Minibinder design against a Ruminiclostridium carrier domain-containing protein

The target was a carrier domain-containing protein from Ruminiclostridium.

Target sequence: MNEEIFQRLQKIFFTRFNIDFKSKSTMDYEKHLLGEDWGLKPRDLLVLFIDIESQFGISISEKEIERGNFSSINNLVRIISTETACKIGCGMR

Starting binder sequence: QKEKERYLLIALYFFVYEYFGSPKNFKEFEKYQEELLKKNPNKSLDELIDILEEEIKKKAKEQ

Structure prediction before any mutation:
């Protein structure tokens, strides 16, 4: 599950931002996407949000964004994993 | 229209994190976003995002 999510994020980042995960280390996956290590801007994060919802078939709560959780690769994997598991029988989260 | 409102709100959160570092007083900016939509029903999402970014940048400089 998490490996497939990670590979699909890798494809999105390469396609949308020309960012290759092979240039990154494990430490970078905890770093903020708006920070210097990833260099994304707020509009890039909106594009990413839209693509994630579309490609994974999920709906990410605006509260995740409000709380600052749409922030790093590791957090994205966690959010996507949670929402993917939830869509089978949950609709309240 | 509902999709436009949702994405504008999400963009607002990202702009506030970029320019303020955290969403302190987020409700003030949500109110502005609501008024922006109400007063500009024919503008595209991209146009609304541009307007929103300029206001948030301006507010951050007033700090």
């Amino acid at each position: 599950m998490n490996e497939e999510i990670f590979q699909r994020l890798q494809k999105i980042f390469f396609t949308r931002f020309n960012i290759d995960f092979k240039s990154k280390s494990t430490m970078d996956y905890e770093k903020h996407l708006l920070g210097e290590d990833w260099g994304l801007k707020p509009r890039d994060l909106l594009v990413l949000f839209i693509d994630i919802e579309s490609q994974f078939g999920i709906s990410i709560s605006e509260k995740e964004i409000e709380r600052g959780n749409f922030s790093s690769i590791n957090n994205l994997v966690r959010i996507i994993s949670t929402e993917t598991a939830c869509k089978i029988g949950c609709g309240m989260r | 229209q509902k999709e436009k409102e949702r994405y504008l709100l999400i963009a607002l959160y990202f702009f506030v994190y970029e320019y303020f570092g955290s969403p302190k007083n987020f409700k003030e900016f949500e109110k502005y976003q609501e008024e922006l939509l109400k007063k500009n029903p024919n503008k595209s999402l991209d146009e609304l995002i541009d307007i929103l970014e300029e206001e948030i940048k301006k507010k951050a400089k007033e700090q």

All structures and binding effects described here were predicted by computation, not measured in a laboratory.

The first candidate changed the binder's phenylalanine 14 to tyrosine and aspartate 50 to tyrosine. Predicted affinity fell far below that of the parent, the best design so far, which here was the starting binder. Phe14, in the first helix, had rested against the target's Pro42, Leu45, Leu46, Ile65 and Phe70. Tyrosine hydrogen-bonded to the Phe70 backbone but stopped packing against Leu46 and Phe70. In the third helix, Tyr50 gave up a salt bridge to the target's Arg43. Either loss may have contributed.

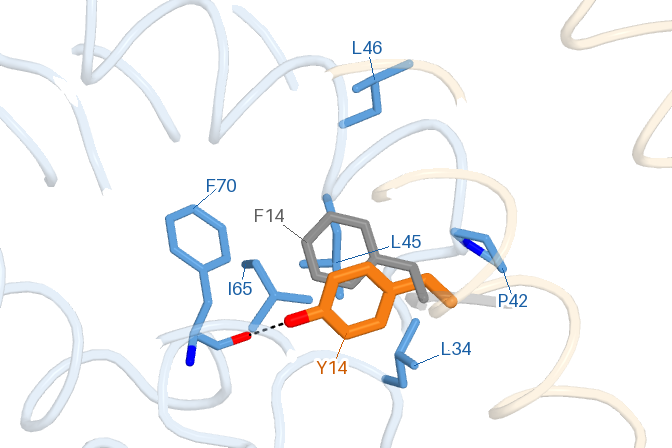
Phenylalanine 14 to tyrosine near the target's Pro42, Leu45, Leu46, Ile65 and Phe70, with the old side chain gray, the new one orange and target residues blue. The close-ups each come from a single predicted structure, whose polar contacts are dashed; a bond that most other predictions lack is treated as absent in the text.

The next candidate combined tyrosine 13 to aspartate with proline 23 to asparagine. The modeled complex suggested looser binding than the parent's. Tyr13 had covered the target's Ile65 and Glu66, whereas the short aspartate reached only Ile65. Asn23, in a loop, added hydrogen bonds to the backbone of both, but the binder's Tyr17 lost its own bond to Glu66.

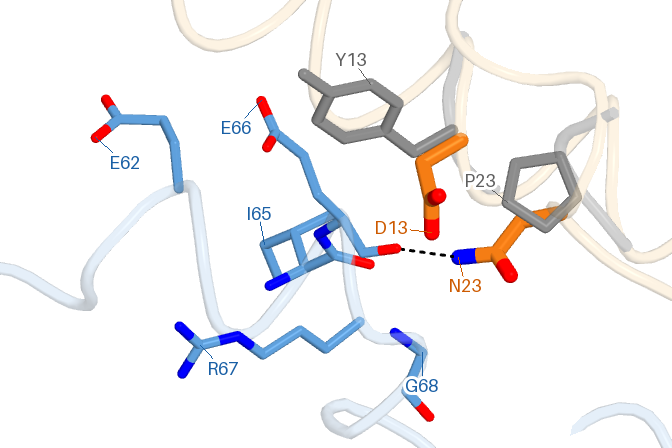
Tyrosine 13 to aspartate and proline 23 to asparagine near the target's Glu62, Ile65 and Glu66.

With arginine 6 to isoleucine and glutamate 18 to aspartate, predicted binding deteriorated sharply. Arg6 had formed salt bridges with the target's Glu53 and Glu62, packed against Phe49 and hydrogen-bonded to the Ile60 backbone. Isoleucine, short and uncharged, kept none of this. Asp18 lost the contact with the target's Pro42, and the binder shifted position.

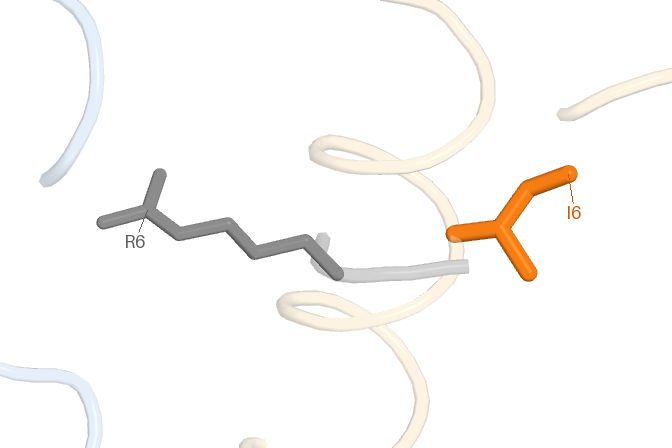
Arginine 6 to isoleucine, with the old binder laid onto the new pose and no target residue close enough to draw.

Tyrosine 13 to glutamate was evaluated with glutamate 18 to isoleucine. This candidate was predicted to bind more weakly than the parent. Ile18 gained contact with the target's Leu34, but Glu13 put a negative charge beside the target's Glu66, and the binder's Arg6 lost its salt bridge to Glu62. Repulsion from this acidic patch was a plausible cause.

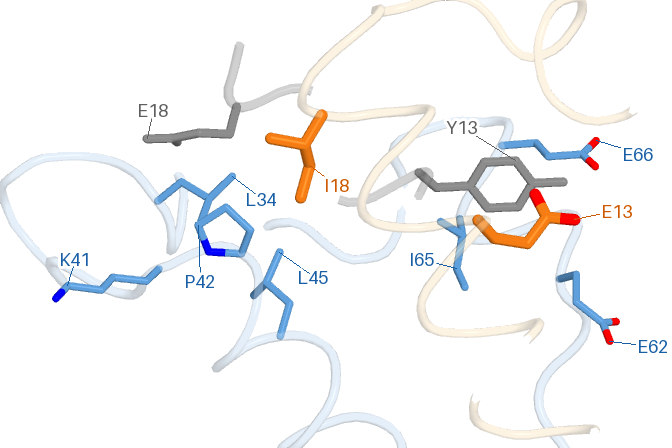
Tyrosine 13 to glutamate and glutamate 18 to isoleucine near the target's Leu34, Pro42, Glu62, Ile65 and Glu66.

In the candidate with leucine 9 to aspartate and aspartate 50 to glutamine, the computed interaction was weakened. Leu9 had only grazed the target's Glu62. Aspartate set a like charge next to it, and the salt bridge from the binder's Arg6 to Glu62 disappeared. Neutral Gln50 also lost the pairing with the target's Arg43, so both edits probably worsened the charge match.

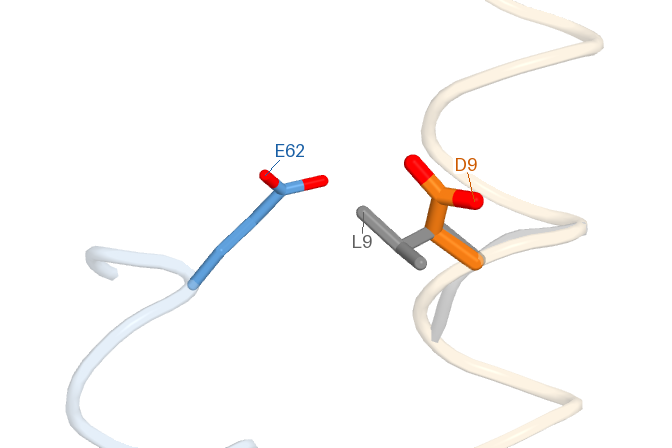
Leucine 9 to aspartate beside the target's Glu62.

Given arginine 6 to methionine and leucine 9 to methionine, the binder was expected to bind worse. Met6 only brushed the target's Glu62, and Met9 made no lasting contact. Methionine offered much of arginine's length, but not the charge or hydrogen-bond donors that had engaged the target's Glu53, Glu62 and Ile60.

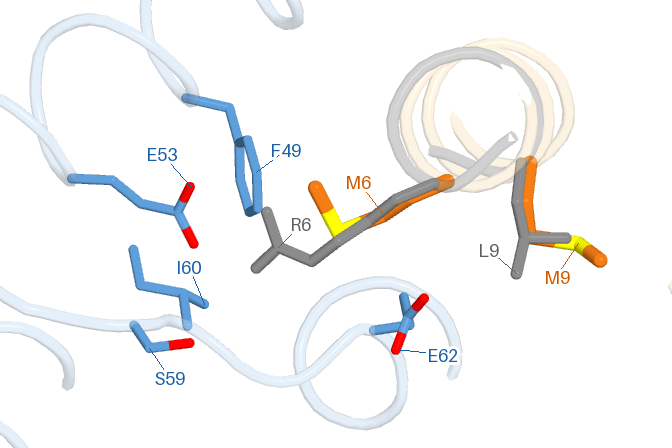
Arginine 6 to methionine and leucine 9 to methionine near the target's Phe49, Glu53, Ile60 and Glu62.

Predicted affinity after phenylalanine 14 to leucine and phenylalanine 15 to leucine was about unchanged, and the parent was retained. Leu14 kept the contacts with the target's Pro42, Leu45, Leu46 and Ile65, missing only Phe70, and Leu15 still lay against Pro42. Neither position seemed to require an aromatic ring.

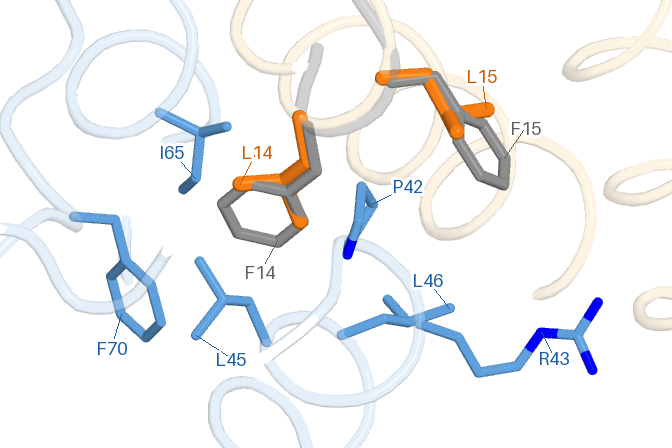
Phenylalanines 14 and 15 to leucine near the target's Pro42, Leu45, Leu46, Ile65 and Phe70.

For phenylalanine 14 to isoleucine with isoleucine 49 to tyrosine, the model suggested looser binding. Unlike leucine, Ile14 lost the target's Ile65 as well as Phe70, perhaps because branching close to the backbone suited the site less well. In the third helix, Tyr49 kept Ile49's contact with the target's Arg43 and added Leu46, with no net benefit for the pair.

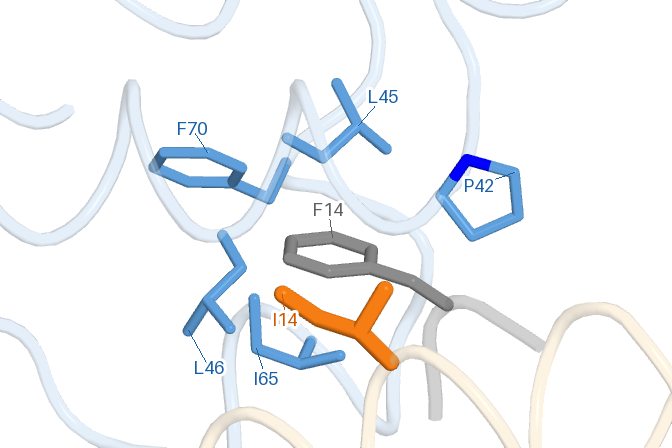
Phenylalanine 14 to isoleucine near the target's Pro42, Leu45, Leu46, Ile65 and Phe70.

For the candidate with tyrosine 7 to arginine and tyrosine 17 to arginine, binding probably deteriorated in the model. Tyr7 had lain across the target's Leu46, Phe49 and Ile50, a nonpolar surface poorly suited to a charge, and Arg7 touched only Ile50. Arg17 kept Tyr17's hydrogen bond to the target's Glu66 backbone but lost the one to Gly68.

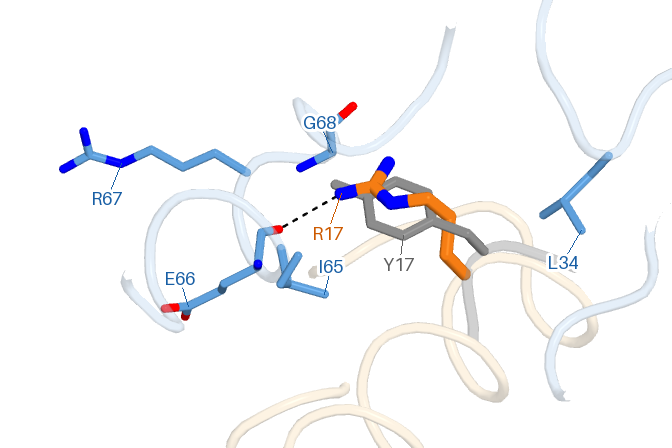
Tyrosine 17 to arginine near the target's Glu66, Arg67 and Gly68.

Phenylalanine 14 to tyrosine was evaluated again, now with isoleucine 49 to methionine. Binding was predicted to be weaker than the parent's. Tyr14 again lost the target's Leu46, this time without a hydrogen bond in return, while Met49 picked up Leu46 alongside Arg43. A hydroxyl among nonpolar side chains may have been costly, although neither tyrosine candidate isolated it.

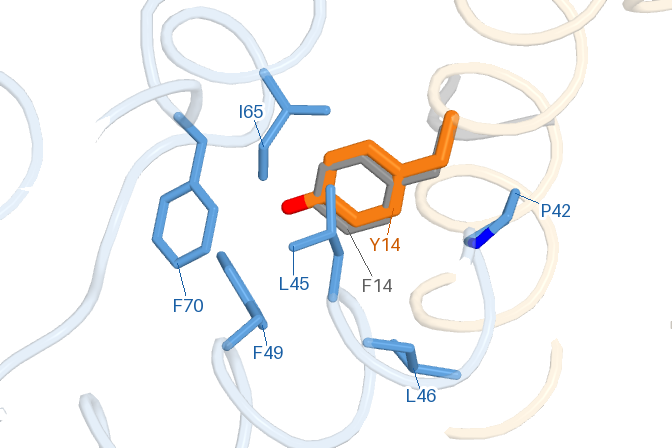
Phenylalanine 14 to tyrosine near the target's Pro42, Leu45, Leu46, Phe49, Ile65 and Phe70.

With phenylalanine 14 to arginine and glutamate 18 to arginine, the predicted interaction was greatly weakened. The binder could not be placed reliably, so no new contacts could be read. Burying a charge in Phe14's hydrophobic site was a likely problem, and Arg18 may also have been repelled by the target's nearby Lys41.

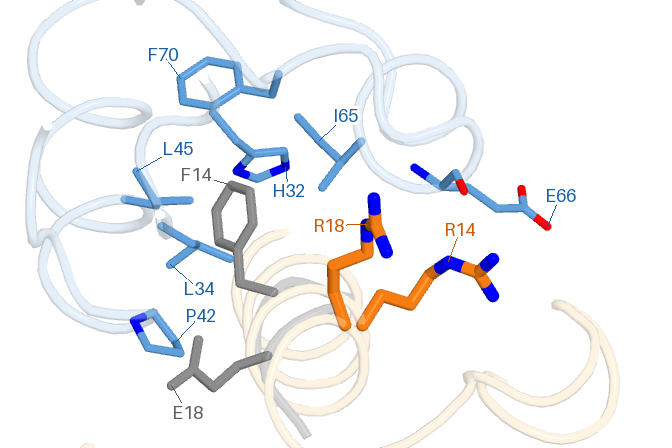
Phenylalanine 14 to arginine and glutamate 18 to arginine, laid onto the parent's pose near the target's Leu34, Pro42, Leu45, Ile65 and Phe70.

Given isoleucine 10 to tyrosine and isoleucine 49 to glutamate, the binder was likely to bind worse, according to the prediction. Ile10 had fitted among the target's Leu46, Phe49, Glu62 and Ile65. The bulkier tyrosine lost Leu46, and the binder's Arg6 lost Glu62, which hinted at crowding. Glu49 only skimmed the target's Arg43 and formed no salt bridge.

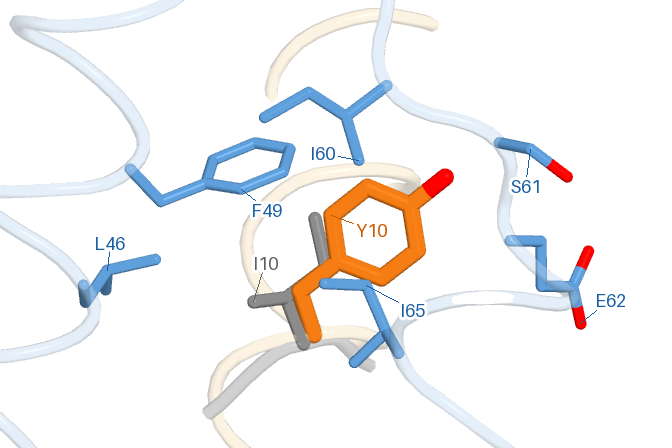
Isoleucine 10 to tyrosine near the target's Leu46, Phe49, Glu62 and Ile65.

Predicted affinity after alanine 11 to methionine and glutamate 18 to tyrosine was improved. Ala11 had hardly reached the target's Leu46, whereas Met11 packed against Pro42, Arg43 and Leu46. Tyr18 kept the target's Pro42 and added Leu34. The binder's Ile10 and Phe14 lost contact with Leu46, but the larger side chains apparently covered enough nonpolar surface to compensate. Both edits were carried into the new parent.

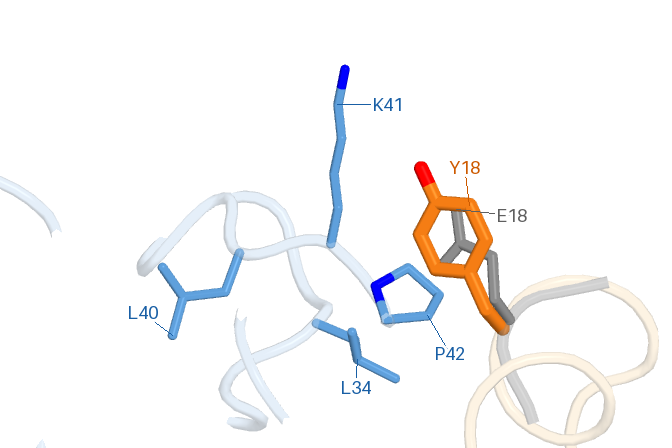
Glutamate 18 to tyrosine near the target's Leu34, Lys41 and Pro42.

The modeled complex suggested that phenylalanine 14 to methionine with tyrosine 18 to phenylalanine loosened binding relative to this parent. Met14 still touched the target's Pro42, Leu45, Ile65 and Phe70, and Phe18 still touched Leu34 and Pro42. Nearby, the binder's Ile10 traded Glu62 for Leu46. The contacts offered no clear explanation.

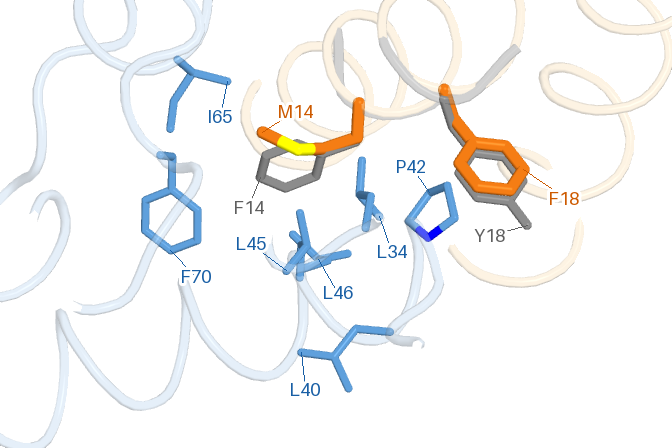
Phenylalanine 14 to methionine and tyrosine 18 to phenylalanine near the target's Leu34, Pro42, Leu45, Ile65 and Phe70.

With arginine 6 to lysine and tyrosine 13 to phenylalanine, predicted binding deteriorated. Phe13 preserved the packing against the target's Ile65 and Glu66. Lys6 kept the salt bridge to the target's Glu53 but lost both the bridge to Glu62 and the hydrogen bond to Ile60. Arginine's broad guanidinium group seemed better able to serve several partners at once.

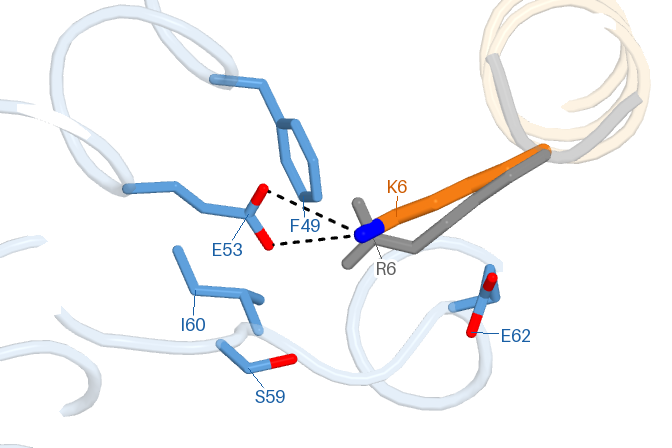
Arginine 6 to lysine near the target's Phe49, Glu53, Ile60 and Glu62.

Glutamate 3 to proline was evaluated with tyrosine 7 to leucine. This candidate was predicted to bind more strongly than the parent. Leu7 held the target's Leu46 and Ile50 but gave up Phe49. The binder's Phe14 regained Leu46, while its Ile49 slipped off Arg43. Position 3, in a loop, made no stable contact before or after. The smaller leucine may have let the helix settle, or proline may have steadied its start. Both edits entered the parent.

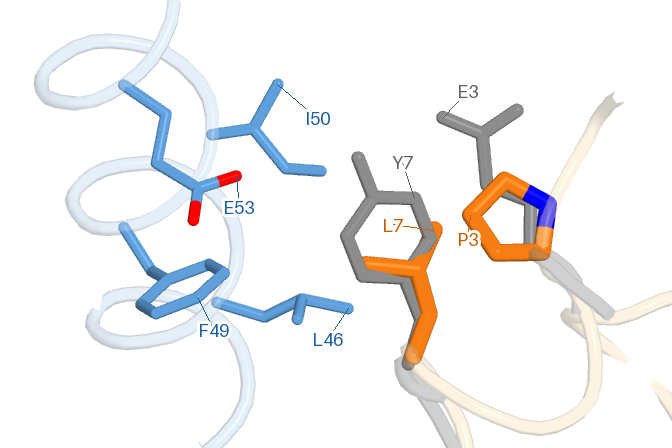
Tyrosine 7 to leucine and glutamate 3 to proline, with the target's Leu46, Phe49, Ile50 and Glu53.

In the candidate with tyrosine 17 to arginine and lysine 27 to proline, the modeled interaction was weakened. Arg17 lost the hydrogen bonds to the backbone of the target's Glu66 and Gly68 and made only glancing contacts. Position 27 had no stable contact either way, but proline may have disturbed the second helix, where Phe26 came away from the target's Glu66.

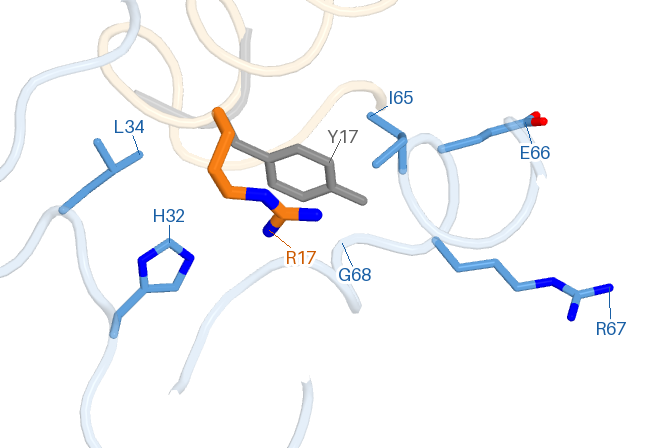
Tyrosine 17 to arginine near the target's His32, Leu34, Glu66, Arg67 and Gly68.

Given methionine 11 to tryptophan and isoleucine 49 to tyrosine, the binder was expected to bind much worse. Trp11 kept the target's Arg43 and Leu46 but lost Pro42, and Tyr49 only brushed Arg43. The binder's Ile10 also lost Glu62 and Ile65, suggesting that the added bulk kept the first helix from seating properly.

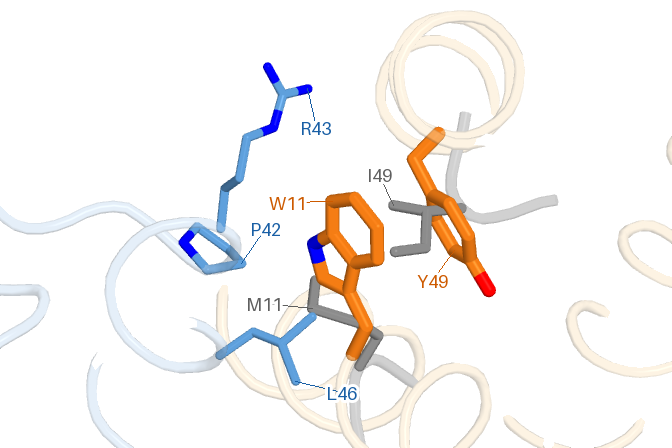
Methionine 11 to tryptophan and isoleucine 49 to tyrosine near the target's Pro42, Arg43 and Leu46.

The best design overall carried glutamate 3 to proline, tyrosine 7 to leucine, alanine 11 to methionine and glutamate 18 to tyrosine. It was predicted to bind better than the starting binder, with a confidently modeled interface.

Final binder sequence: QKPKERLLLIMLYFFVYYYFGSPKNFKEFEKYQEELLKKNPNKSLDELIDILEEEIKKKAKEQ

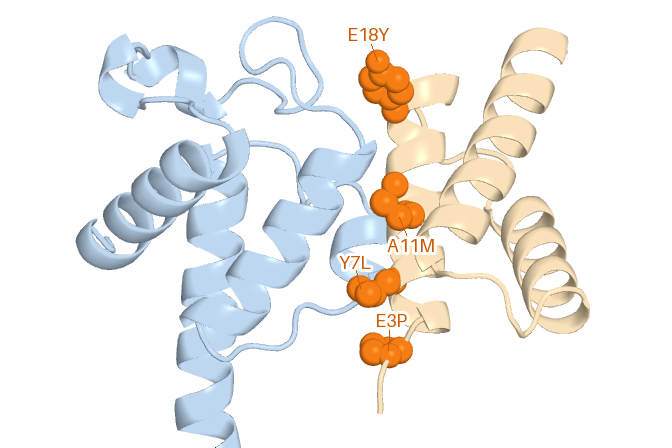
The final complex, with the target pale blue, the binder pale orange and the side chains that differ from the start shown as orange spheres.

The edits all came in pairs, so preferences at single positions remained inferences. The predictions favored a first helix with nonpolar side chains over the target's Pro42, Leu45, Leu46, Phe49, Ile50, Ile65 and Phe70. That meant leucine at binder position 7, isoleucine at 10, flexible methionine at 11, and phenylalanine at 14 and 15, where a pair of leucines was also tolerated.

Around that core, they favored Arg6 for the target's Glu53 and Glu62, Tyr13 over Ile65 and Glu66, and Tyr17 for the backbone of Glu66 and Gly68. In the final model, Tyr18 packed against the target's Leu34 and Pro42 and hydrogen-bonded to Lys41, while the binder's own Asp50 and Glu53 paired with the target's Arg43.

The predictions argued against replacing the binder's Arg6 or Asp50, placing acidic residues at 9 or 13, and putting arginine at 7, 14 or 17. Tyrosine at 10, 14 or 49 and tryptophan at 11 likewise appeared only in candidates predicted to bind more weakly.